# Editing a minibinder against SadB

A tryptophan sat beside a tyrosine on the strands of the binding site, offering aromatic surface and hydrogen bond partners in one patch. The target was SadB, an inner membrane lipoprotein from Enterobacteriaceae, and the binder was a 92-residue minibinder. All structures and changes in binding were computed, and none was measured at the bench.

Target sequence: MHKNGKFIPLLALGFTFFLSGCDYFADKHLVEEMKEQQKEQETKINLLEKQQKEQEAKINLLEKQQATIINTTKKVTEVVGRVERKQRLFDYTELDPSQTHYFIINNGNIGLAGRILSIEPIDNGSVIHLDLVNLLSIPVSNLAFNMTWGTKKPSEAKDLPRWKQLLLNTKMDSTIELLPGAWTNVTLTLKGVSPNNLKYLKIGIDMENVIFDSIQPINDTKKKPKK

Starting binder: DLIIDMALAIDKDGNLIIAHAQEIPHGDRKYLVPSIARLEPDGKVLLLPHRYYDRGVRSADVRIEDDYVEITVEFADGTKSTRRYDFDLKLL

Backbone model:
């Protein structure tokens, strides 16, 4: 709150001239000082607006980067989970031969199912007569069976190490062809464990050859015959 | 041979439904072979007709839903093909 006390007369010769000039100069000086303050405030406002726009741009970039990281992490987690589930399905099949009717062979490129027809004794072990059915649309051949067998798997984790040391293993190659949709008899000789004690069987089957004779192309678009 | 994707389920009648998308080498080329089978409790098998994609394949996705199988294939050129089959293996 200012009274008219901001006027400072600067008097010399020409007293009237200096009195008017002092009033004029004091008002002009205040106006120029206010203009300079206004320019400084406008410069600060412009700088703050520029900084705000830069901050907003940085926030928007960080938000996009965060969304990308989250989406990438979700995709990687989903892929790892699918690979782990598929590997467990395709590595091997574990079963109790005395209680299993149908089973899936979890072995990579082979969509096989099996059923146990009988388990019979031999001098030192068991013979399993089983059926395999090829659930793929292509023939398969040159099978390699990886088998692990023994007594009943313990329910207690503390008993597993001793039980695993007693398991028996073999690999058997076969030249049997498995035609699509057809059942094929296979005989497995499992030495060292009698039928009454054969309560664990782990089967993996590797496939080496594929016969491609009967498969037809899928036409999803306009047909264009090739030579 | 490489299984790109696989799914399995038991339908309402106790049939095993199993589906694969498998990459099969033959000669100098690789083929994507979709396979769908129905294994019935008495041992009867129904198979999808033997077909393949001879285009470059980037990925495949196999799903079994409540009453159909869906196979989606993404080709190397970025286009996609989706096929759905009921549990009698008829194309929908």
């Amino acid at each position: 709150m200012h009274k008219n006390g901001k006027f400072i007369p600067l008097l010399a010769l020409g007293f009237t001239f200096f009195l008017s000039g002092c009033d004029y100069f004091a008002d002009k000086h205040l106006v120029e000082e206010m203009k300079e303050q206004q320019k400084e405030q406008e410069t600060k406002i412009n700088l703050l607006e520029k900084q705000q726009k830069e901050q907003e741009a940085k926030i928007n970039l960080l938000e996009k980067q965060q969304a990308t990281i989250i989406n990438t992490t979700k995709k990687v987690t989903e892929v790892v989970g699918r690979v782990e589930r598929k590997q467990r399905l395709f590595d091997y099949t574990e079963l109790d031969p005395s209680q299993t009717h149908y089973f899936i062979i979890n072995n990579g490129n082979i969509g096989l199912a099996g059923r146990i027809l009988s388990i019979e004794p031999i001098d030192n072990g068991s013979v399993i007569h089983l059926d395999l059915v090829n659930l793929l649309s292509i023939p398969v051949s040159n099978l390699a069976f990886n088998m692990t067998w023994g007594t009943k798997k313990p329910s207690e984790a503390k008993d597993l190490p001793r039980w695993k040391q007693l398991l028996l293993n073999t690999k058997m190659d076969s030249t049997i062809e498995l035609l699509p949709g057809a059942w094929t008899n296979v005989t497995l000789t499992l030495k060292g464990v009698s039928p009454n004690n054969l309560k664990y069987l782990k089967i993996g089957i590797d496939m080496e050859n594929v016969i491609f004779d009967s498969i037809q192309p899928i036409n999803d678009t306009k047909k264009k015959p090739k030579k | 041979d490489l299984i790109i994707d696989m799914a399995l389920a038991i339908d309402k009648d106790g049939n095993l439904i199993i589906a694969h998308a498998q990459e099969i080498p033959h000669g100098d080329r690789k083929y994507l072979v979709p396979s769908i089978a129905r294994l019935e409790p008495d041992g009867k098998v129904l198979l999808l007709p033997h077909r393949y994609y001879d285009r470059g394949v980037r990925s495949a996705d196999v799903r079994i839903e409540d009453d159909y199988v869906e196979i989606t294939v993404e080709f190397a050129d970025g286009t996609k093909s989706t096929r759905r089959y009921d549990f009698d293996l008829k194309l929908l």

In the starting model, binder strands 2 to 4 lay across target Y102, W183 and the L135 to I138 stretch. The binder loop from H50 to Y53 followed target I215 to I218. Each round was built on, and compared with, the best design so far.

## Round 1: F75I

F75I sharply decreased predicted affinity and was dropped. Neither side chain at this strand 6 position made steady target contact, yet the binder shifted, and its H20 and S35 came away from target L136. The effect was presumably indirect, perhaps because the phenylalanine ring supported the binder's own fold.

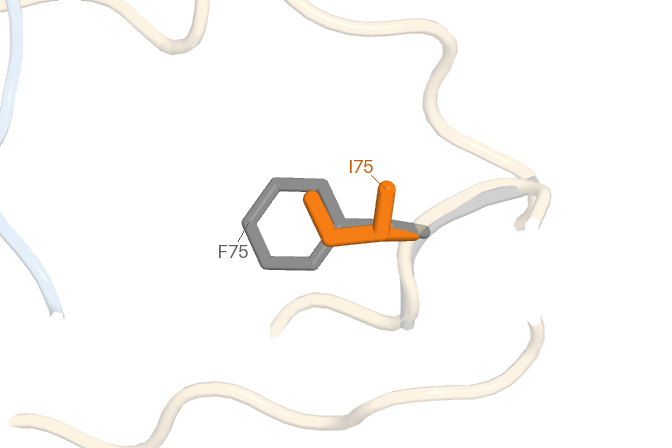
F75I with the old binder laid onto the new pose, old side chain gray and new orange; target residues, blue in close-ups, are too distant to appear. Here and below, any dashes link polar atoms that lie close in one sampled model; the text follows the consensus of the predictions, so the two can differ.

## Round 2: L47I and Y52W

Together, L47I and Y52W left the modelled interaction about as strong, and neither was kept. On strand 4, isoleucine retained leucine's contacts with target L135 and P180 and added L136, S137 and G181. In the loop, tryptophan lost target F212 but preserved the backbone hydrogen bonds to Q216 and I218. These conservative edits may simply have traded comparable contacts.

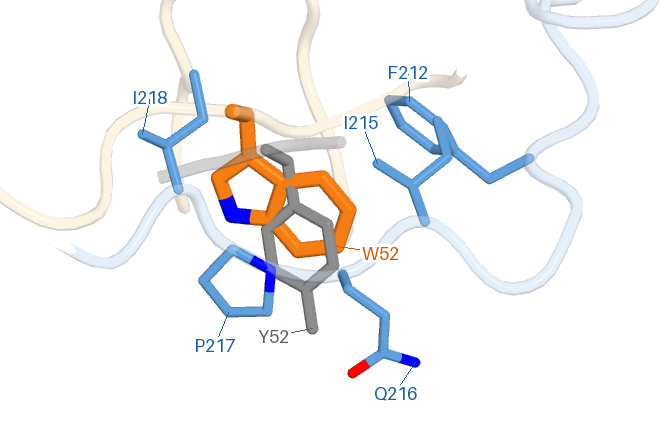
Y52W beside target F212 and I215 to I218.

## Round 3: D42A

D42A was predicted to destabilize the complex and was discarded. The loop aspartate had only grazed target Y102 and R115, and alanine grazed R115 alone. The pose moved, and binder S35 lost its hydrogen bonds to target S137. Removing a negative charge near R115 may have mattered, though such faint contacts explained little.

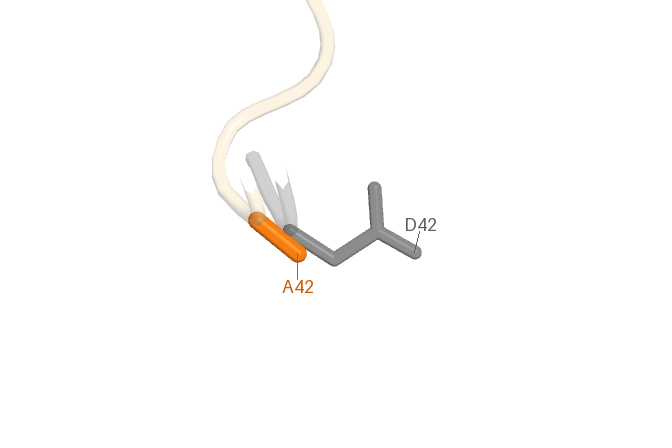
D42A with the old binder laid onto the new pose and no target residue close enough to draw.

## Round 4: I3E and Y53S

With I3E and Y53S, the modelled interaction got weaker, so both were set aside. These loop residues had rested against target N109 and I218, respectively, and neither polar replacement found a steady partner. Binder P34 also left target I218 as the pose changed. Lost nonpolar packing was a plausible cause, but neither edit could be singled out.

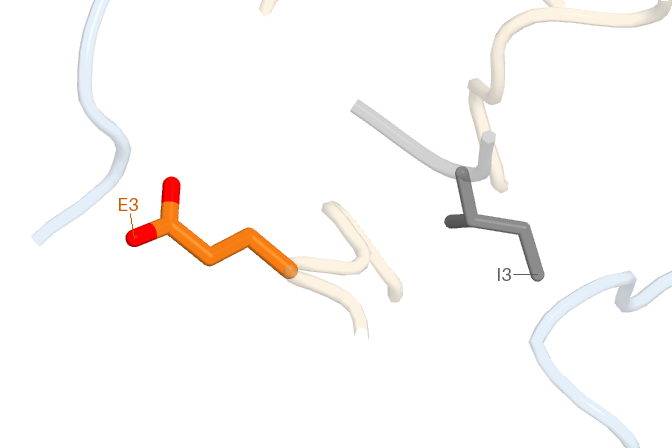
I3E with the old binder overlaid on the new pose and no target residue within drawing range.

## Round 5: E40V and R51M

Predicted affinity decreased with E40V and R51M, and the pair was dropped. Position 40, on strand 3, only brushed target Y102 before and after. Loop residue R51 had lain against target Q216 and I218 and hydrogen bonded to the P217 backbone. Methionine, whose side chain cannot donate such a bond, kept only I218 in a shifted pose, which may have contributed.

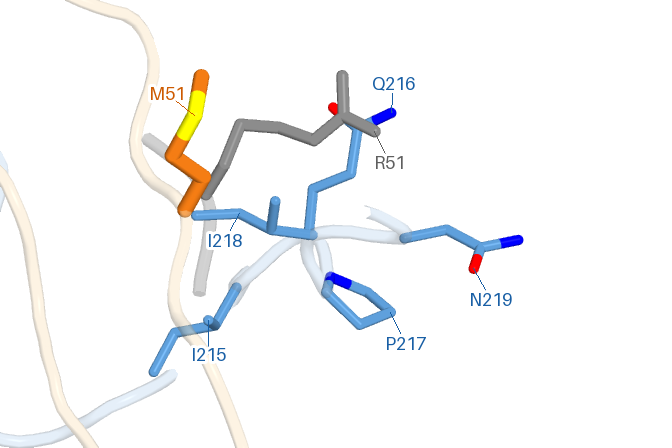
R51M alongside target I215 to N219.

## Round 6: L47R and R51N

L47R with R51N was predicted to destabilize the complex severely, and neither went forward. The binder could not be placed reliably, leaving its new contacts unknown. L47 had sat against target L135 and P180, a nonpolar surface likely to suit a charged arginine poorly, although shortening binder R51 could also have played a part.

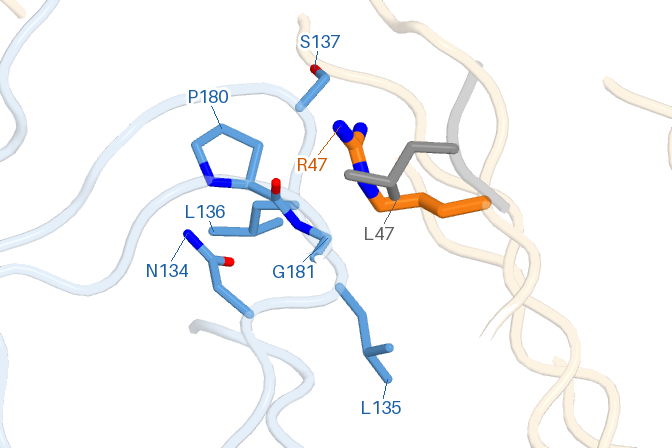
L47R near target L135, L136, P180 and G181.

## Round 7: M6A and H26K

The pair M6A and H26K weakened the modelled interaction and was not retained. On strand 1, alanine touched target F90, whereas methionine had lacked a steady partner. On strand 2, histidine's packing against target F212 gave way to a glancing contact between lysine and target D213. Binder L16 also lost target I104. The lost packing may have outweighed any charge attraction.

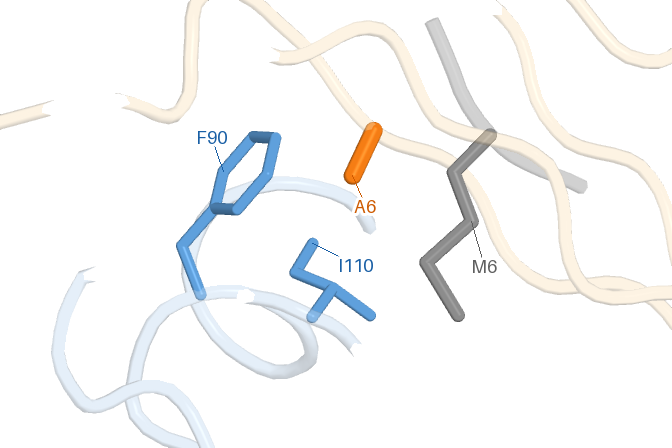
M6A with target F90 and I110.

## Round 8: I18F

I18F increased predicted affinity and was carried forward. On strand 2, isoleucine had reached only target L135, while phenylalanine spanned L135 and G111. Glycine leaves backbone exposed, which probably suited a broad, flat ring. The binder also settled differently, bringing its M6 and L8 onto target L89 while its S35 gave up hydrogen bonds to target S137.

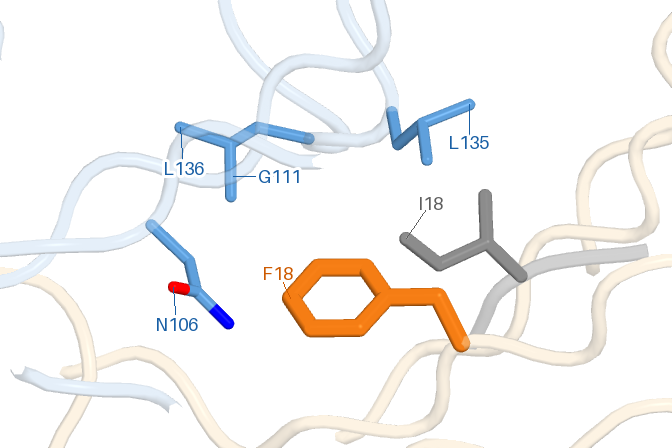
I18F among target N106, G111, L135 and L136.

## Round 9: P41I and R51N

P41I and R51N made no appreciable difference to predicted affinity and were left out. The backbone hydrogen bond from loop position 41 to target Y102 survived the change of side chain. By now R51 only skimmed target I218 and T221, so little was apparently at stake when asparagine made no steady contact. That tolerance pointed toward L47R as the larger problem in round 6, albeit in a different pose.

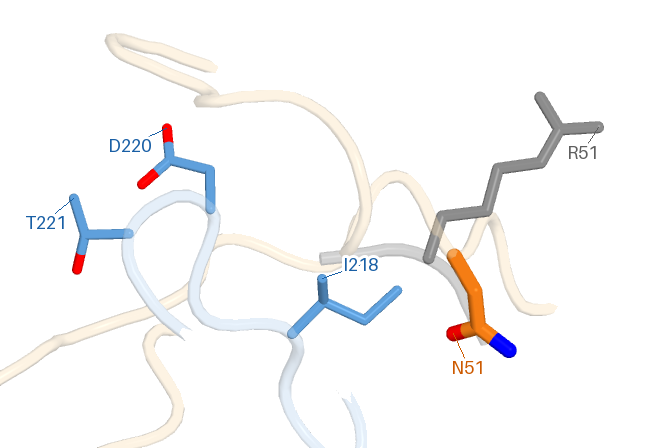
R51N near target I218, D220 and T221.

## Round 10: M6S and H50P

The modelled interaction got stronger with M6S and H50P, and both joined I18F in the best design so far. M6 had come to lie against target L89, F90 and N106, whereas serine scarcely reached I110. At loop position 50, proline kept target S137 and exchanged I218 for I215 as the pose shifted. Proline may have stiffened the loop in a useful shape, but neither edit was tested alone.

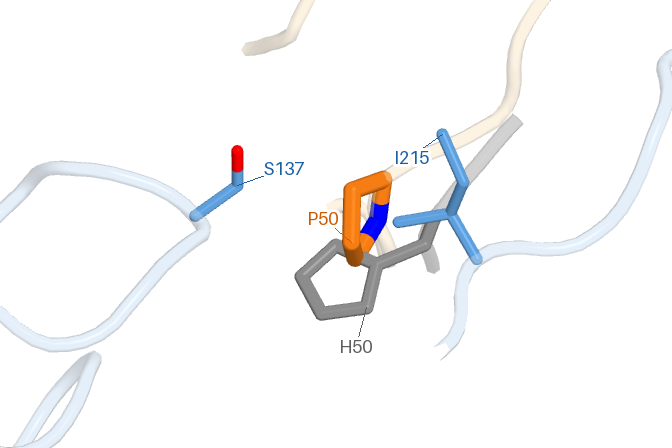
H50P with target S137 and I215, the old binder laid onto the new pose.

## Round 11: G43F

G43F lowered predicted affinity and was discarded. This strand 4 glycine had made backbone hydrogen bonds to target Y102 and W183. Phenylalanine added packing against target H101, Y102, R115 and W183, but both binder positions 41 and 43 lost their bonds to Y102. The close backbone fit seemed to be worth more than the added surface.

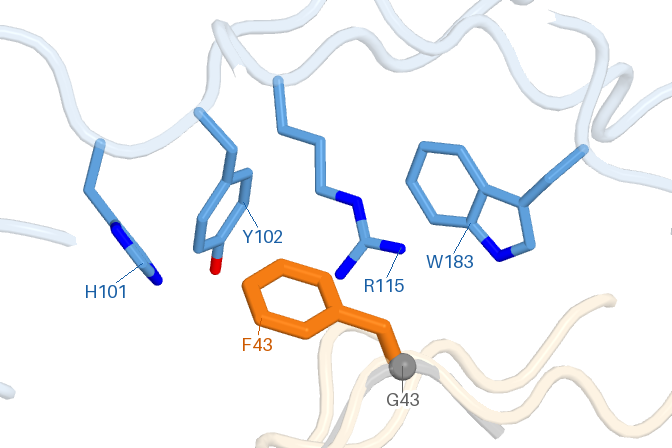
G43F among target H101, Y102, R115 and W183, the old binder overlaid on the new pose.

## Round 12: I24Q and L39F

I24Q and L39F made the modelled interaction much weaker, and both were dropped. On strand 2, glutamine kept target F212 but lost I138. On strand 3, phenylalanine added target Y102 and A113 to leucine's contact with W183. A polar amide in a greasy patch, or a crowded ring, might have been responsible, but the contacts did not account for so large a loss.

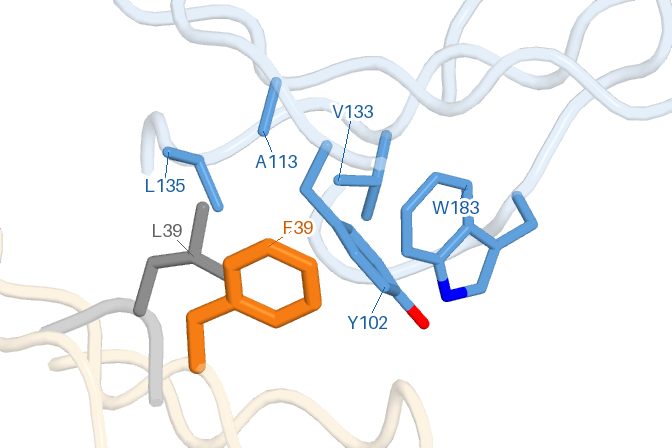
L39F with target Y102, A113, V133, L135 and W183.

## Round 13: A37R

Predicted affinity fell steeply with A37R, so alanine stayed. Its methyl group, on strand 3, had rested on target L135. The variant gave no trustworthy pose, but a long, charged side chain probably could not fit where the binder's sheet approached this hydrophobic residue so closely.

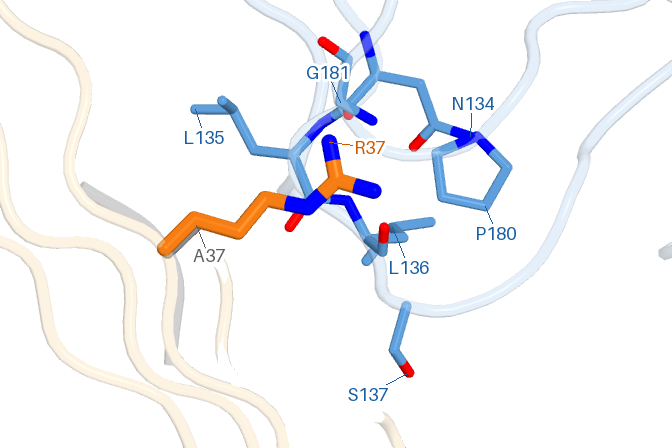
A37R laid onto the earlier design's pose, near target N134 to S137, P180 and G181.

## Round 14: P50N and Y52E

After P50N and Y52E, the predicted stability of the complex was essentially unchanged, and neither was adopted. Asparagine lost target I215 but hydrogen bonded to S137. Glutamate gave up all of tyrosine's packing and backbone pairing along target I215 to I218. New contacts in the shifted pose, including binder I10 with target F90 and binder F18 with target L136, may have compensated.

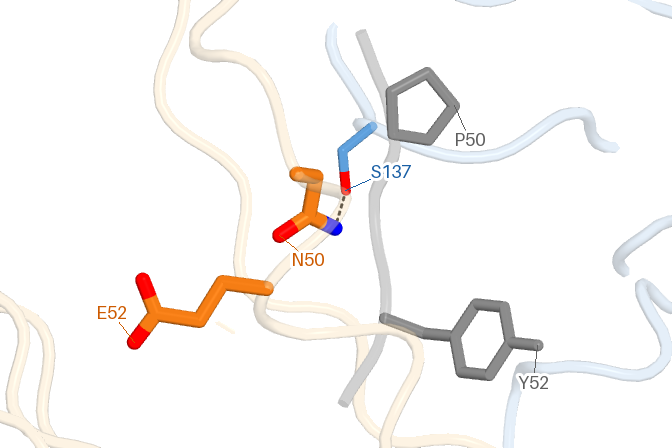
P50N and Y52E with target S137, the old binder laid onto the new pose.

## Round 15: V33Q and L47F

Combining V33Q and L47F decreased predicted affinity, and the pair was set aside. On strand 3, glutamine traded valine's packing against target I215 for a hydrogen bond to S137. Phenylalanine kept target L135, P180 and G181 and added L136, but the pose moved and binder P50 lost both its partners. Either larger side chain could have displaced that loop.

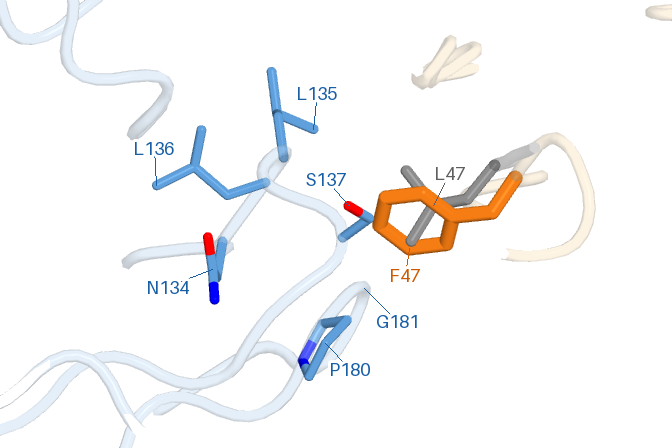
L47F beside target N134 to S137, P180 and G181.

## Round 16: L47V and L48A

L47V and L48A were predicted to stabilize the complex, and both entered the best design so far. Valine kept target P180 and touched S137 in place of L135 and G181. In the adjoining loop, L48 had hardly met target S137, whereas A48 formed a backbone hydrogen bond to it. Trimming the two side chains may have let the backbone move closer, though their separate shares were unknown.

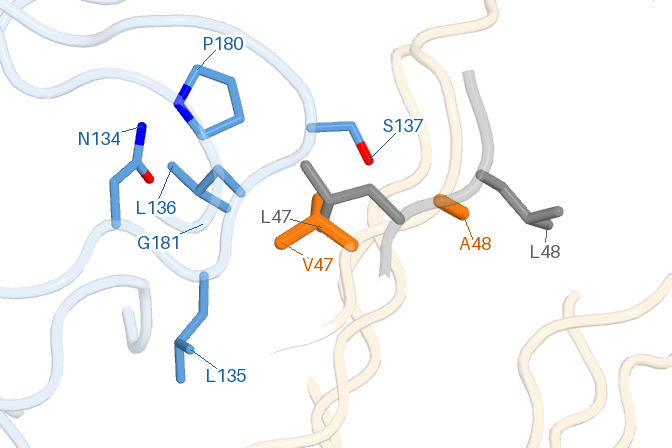
L47V and L48A beside target N134 to S137, P180 and G181.

## Round 17: L16P and G43N

The modelled interaction weakened with L16P and G43N, and neither was kept. Proline lost leucine's contacts with target F90 and I104 and, lacking a backbone NH, may have disturbed strand 2. Binder F18 also slipped off target I110, G111 and L136. Asparagine leaned on target R115 and W183 and still hydrogen bonded to Y102, but no longer through its backbone. Either edit could have carried the cost.

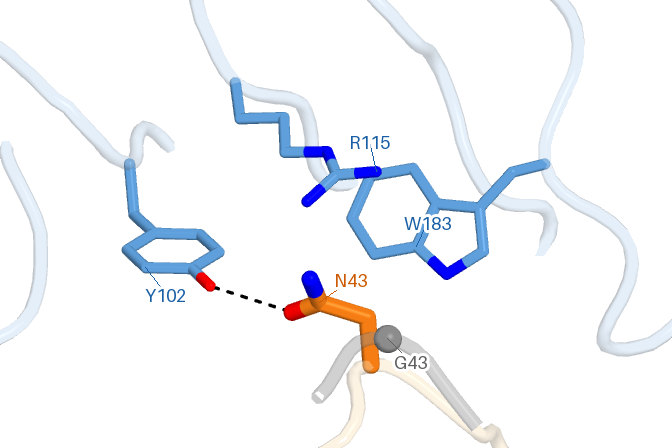
G43N with target Y102, R115 and W183.

## Round 18: L8F and I10L

Predicted affinity held roughly level with L8F and I10L, which were not taken forward. These strand 1 positions had touched target Y92 and F90, respectively, and neither replacement made steady contact. The result suggested that this part of the interface contributed little.

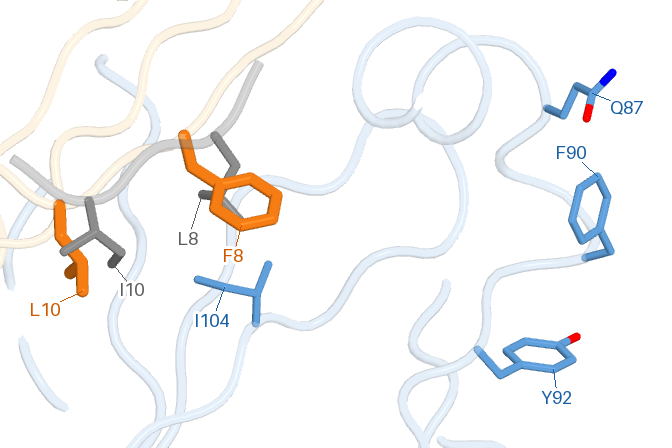
L8F and I10L near target Q87, F90, Y92 and I104.

## The final design

The best design overall came from round 16 and carried M6S, I18F, L47V, L48A and H50P. Its predicted affinity was far higher than that of the start, and its interface was modelled with confidence.

Final binder: DLIIDSALAIDKDGNLIFAHAQEIPHGDRKYLVPSIARLEPDGKVLVAPPRYYDRGVRSADVRIEDDYVEITVEFADGTKSTRRYDFDLKLL

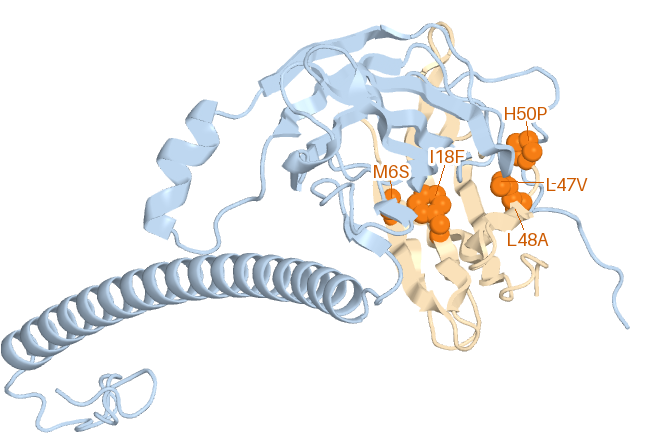
The whole final complex, with the target pale blue, the binder pale orange and side chains that differ from the start as orange spheres.

## What SadB wants from a binder

The predictions favored a close-fitting, mostly hydrophobic sheet over target L135 and L136. On the binder, that meant an aromatic ring at 18 reaching target G111, alanine at 37, and a compact aliphatic residue at 47, best as valine paired with alanine at 48. Glycine at 43 allowed backbone hydrogen bonds to both target Y102 and W183.

Paired edits gave more tentative support to aliphatic residues at binder positions 16, 24 and 39, and to proline at 50 alongside serine at 6. Binder Y52 paired with the backbone of target Q216 and I218, although a shifted pose did about as well without it.

The predictions argued against arginine facing target L135, added bulk at binder position 43, and shrinking binder F75, even though it lay outside the interface. Larger side chains often touched more of SadB with no rise in predicted affinity, so the models favored adding bulk only where the target appeared to leave room.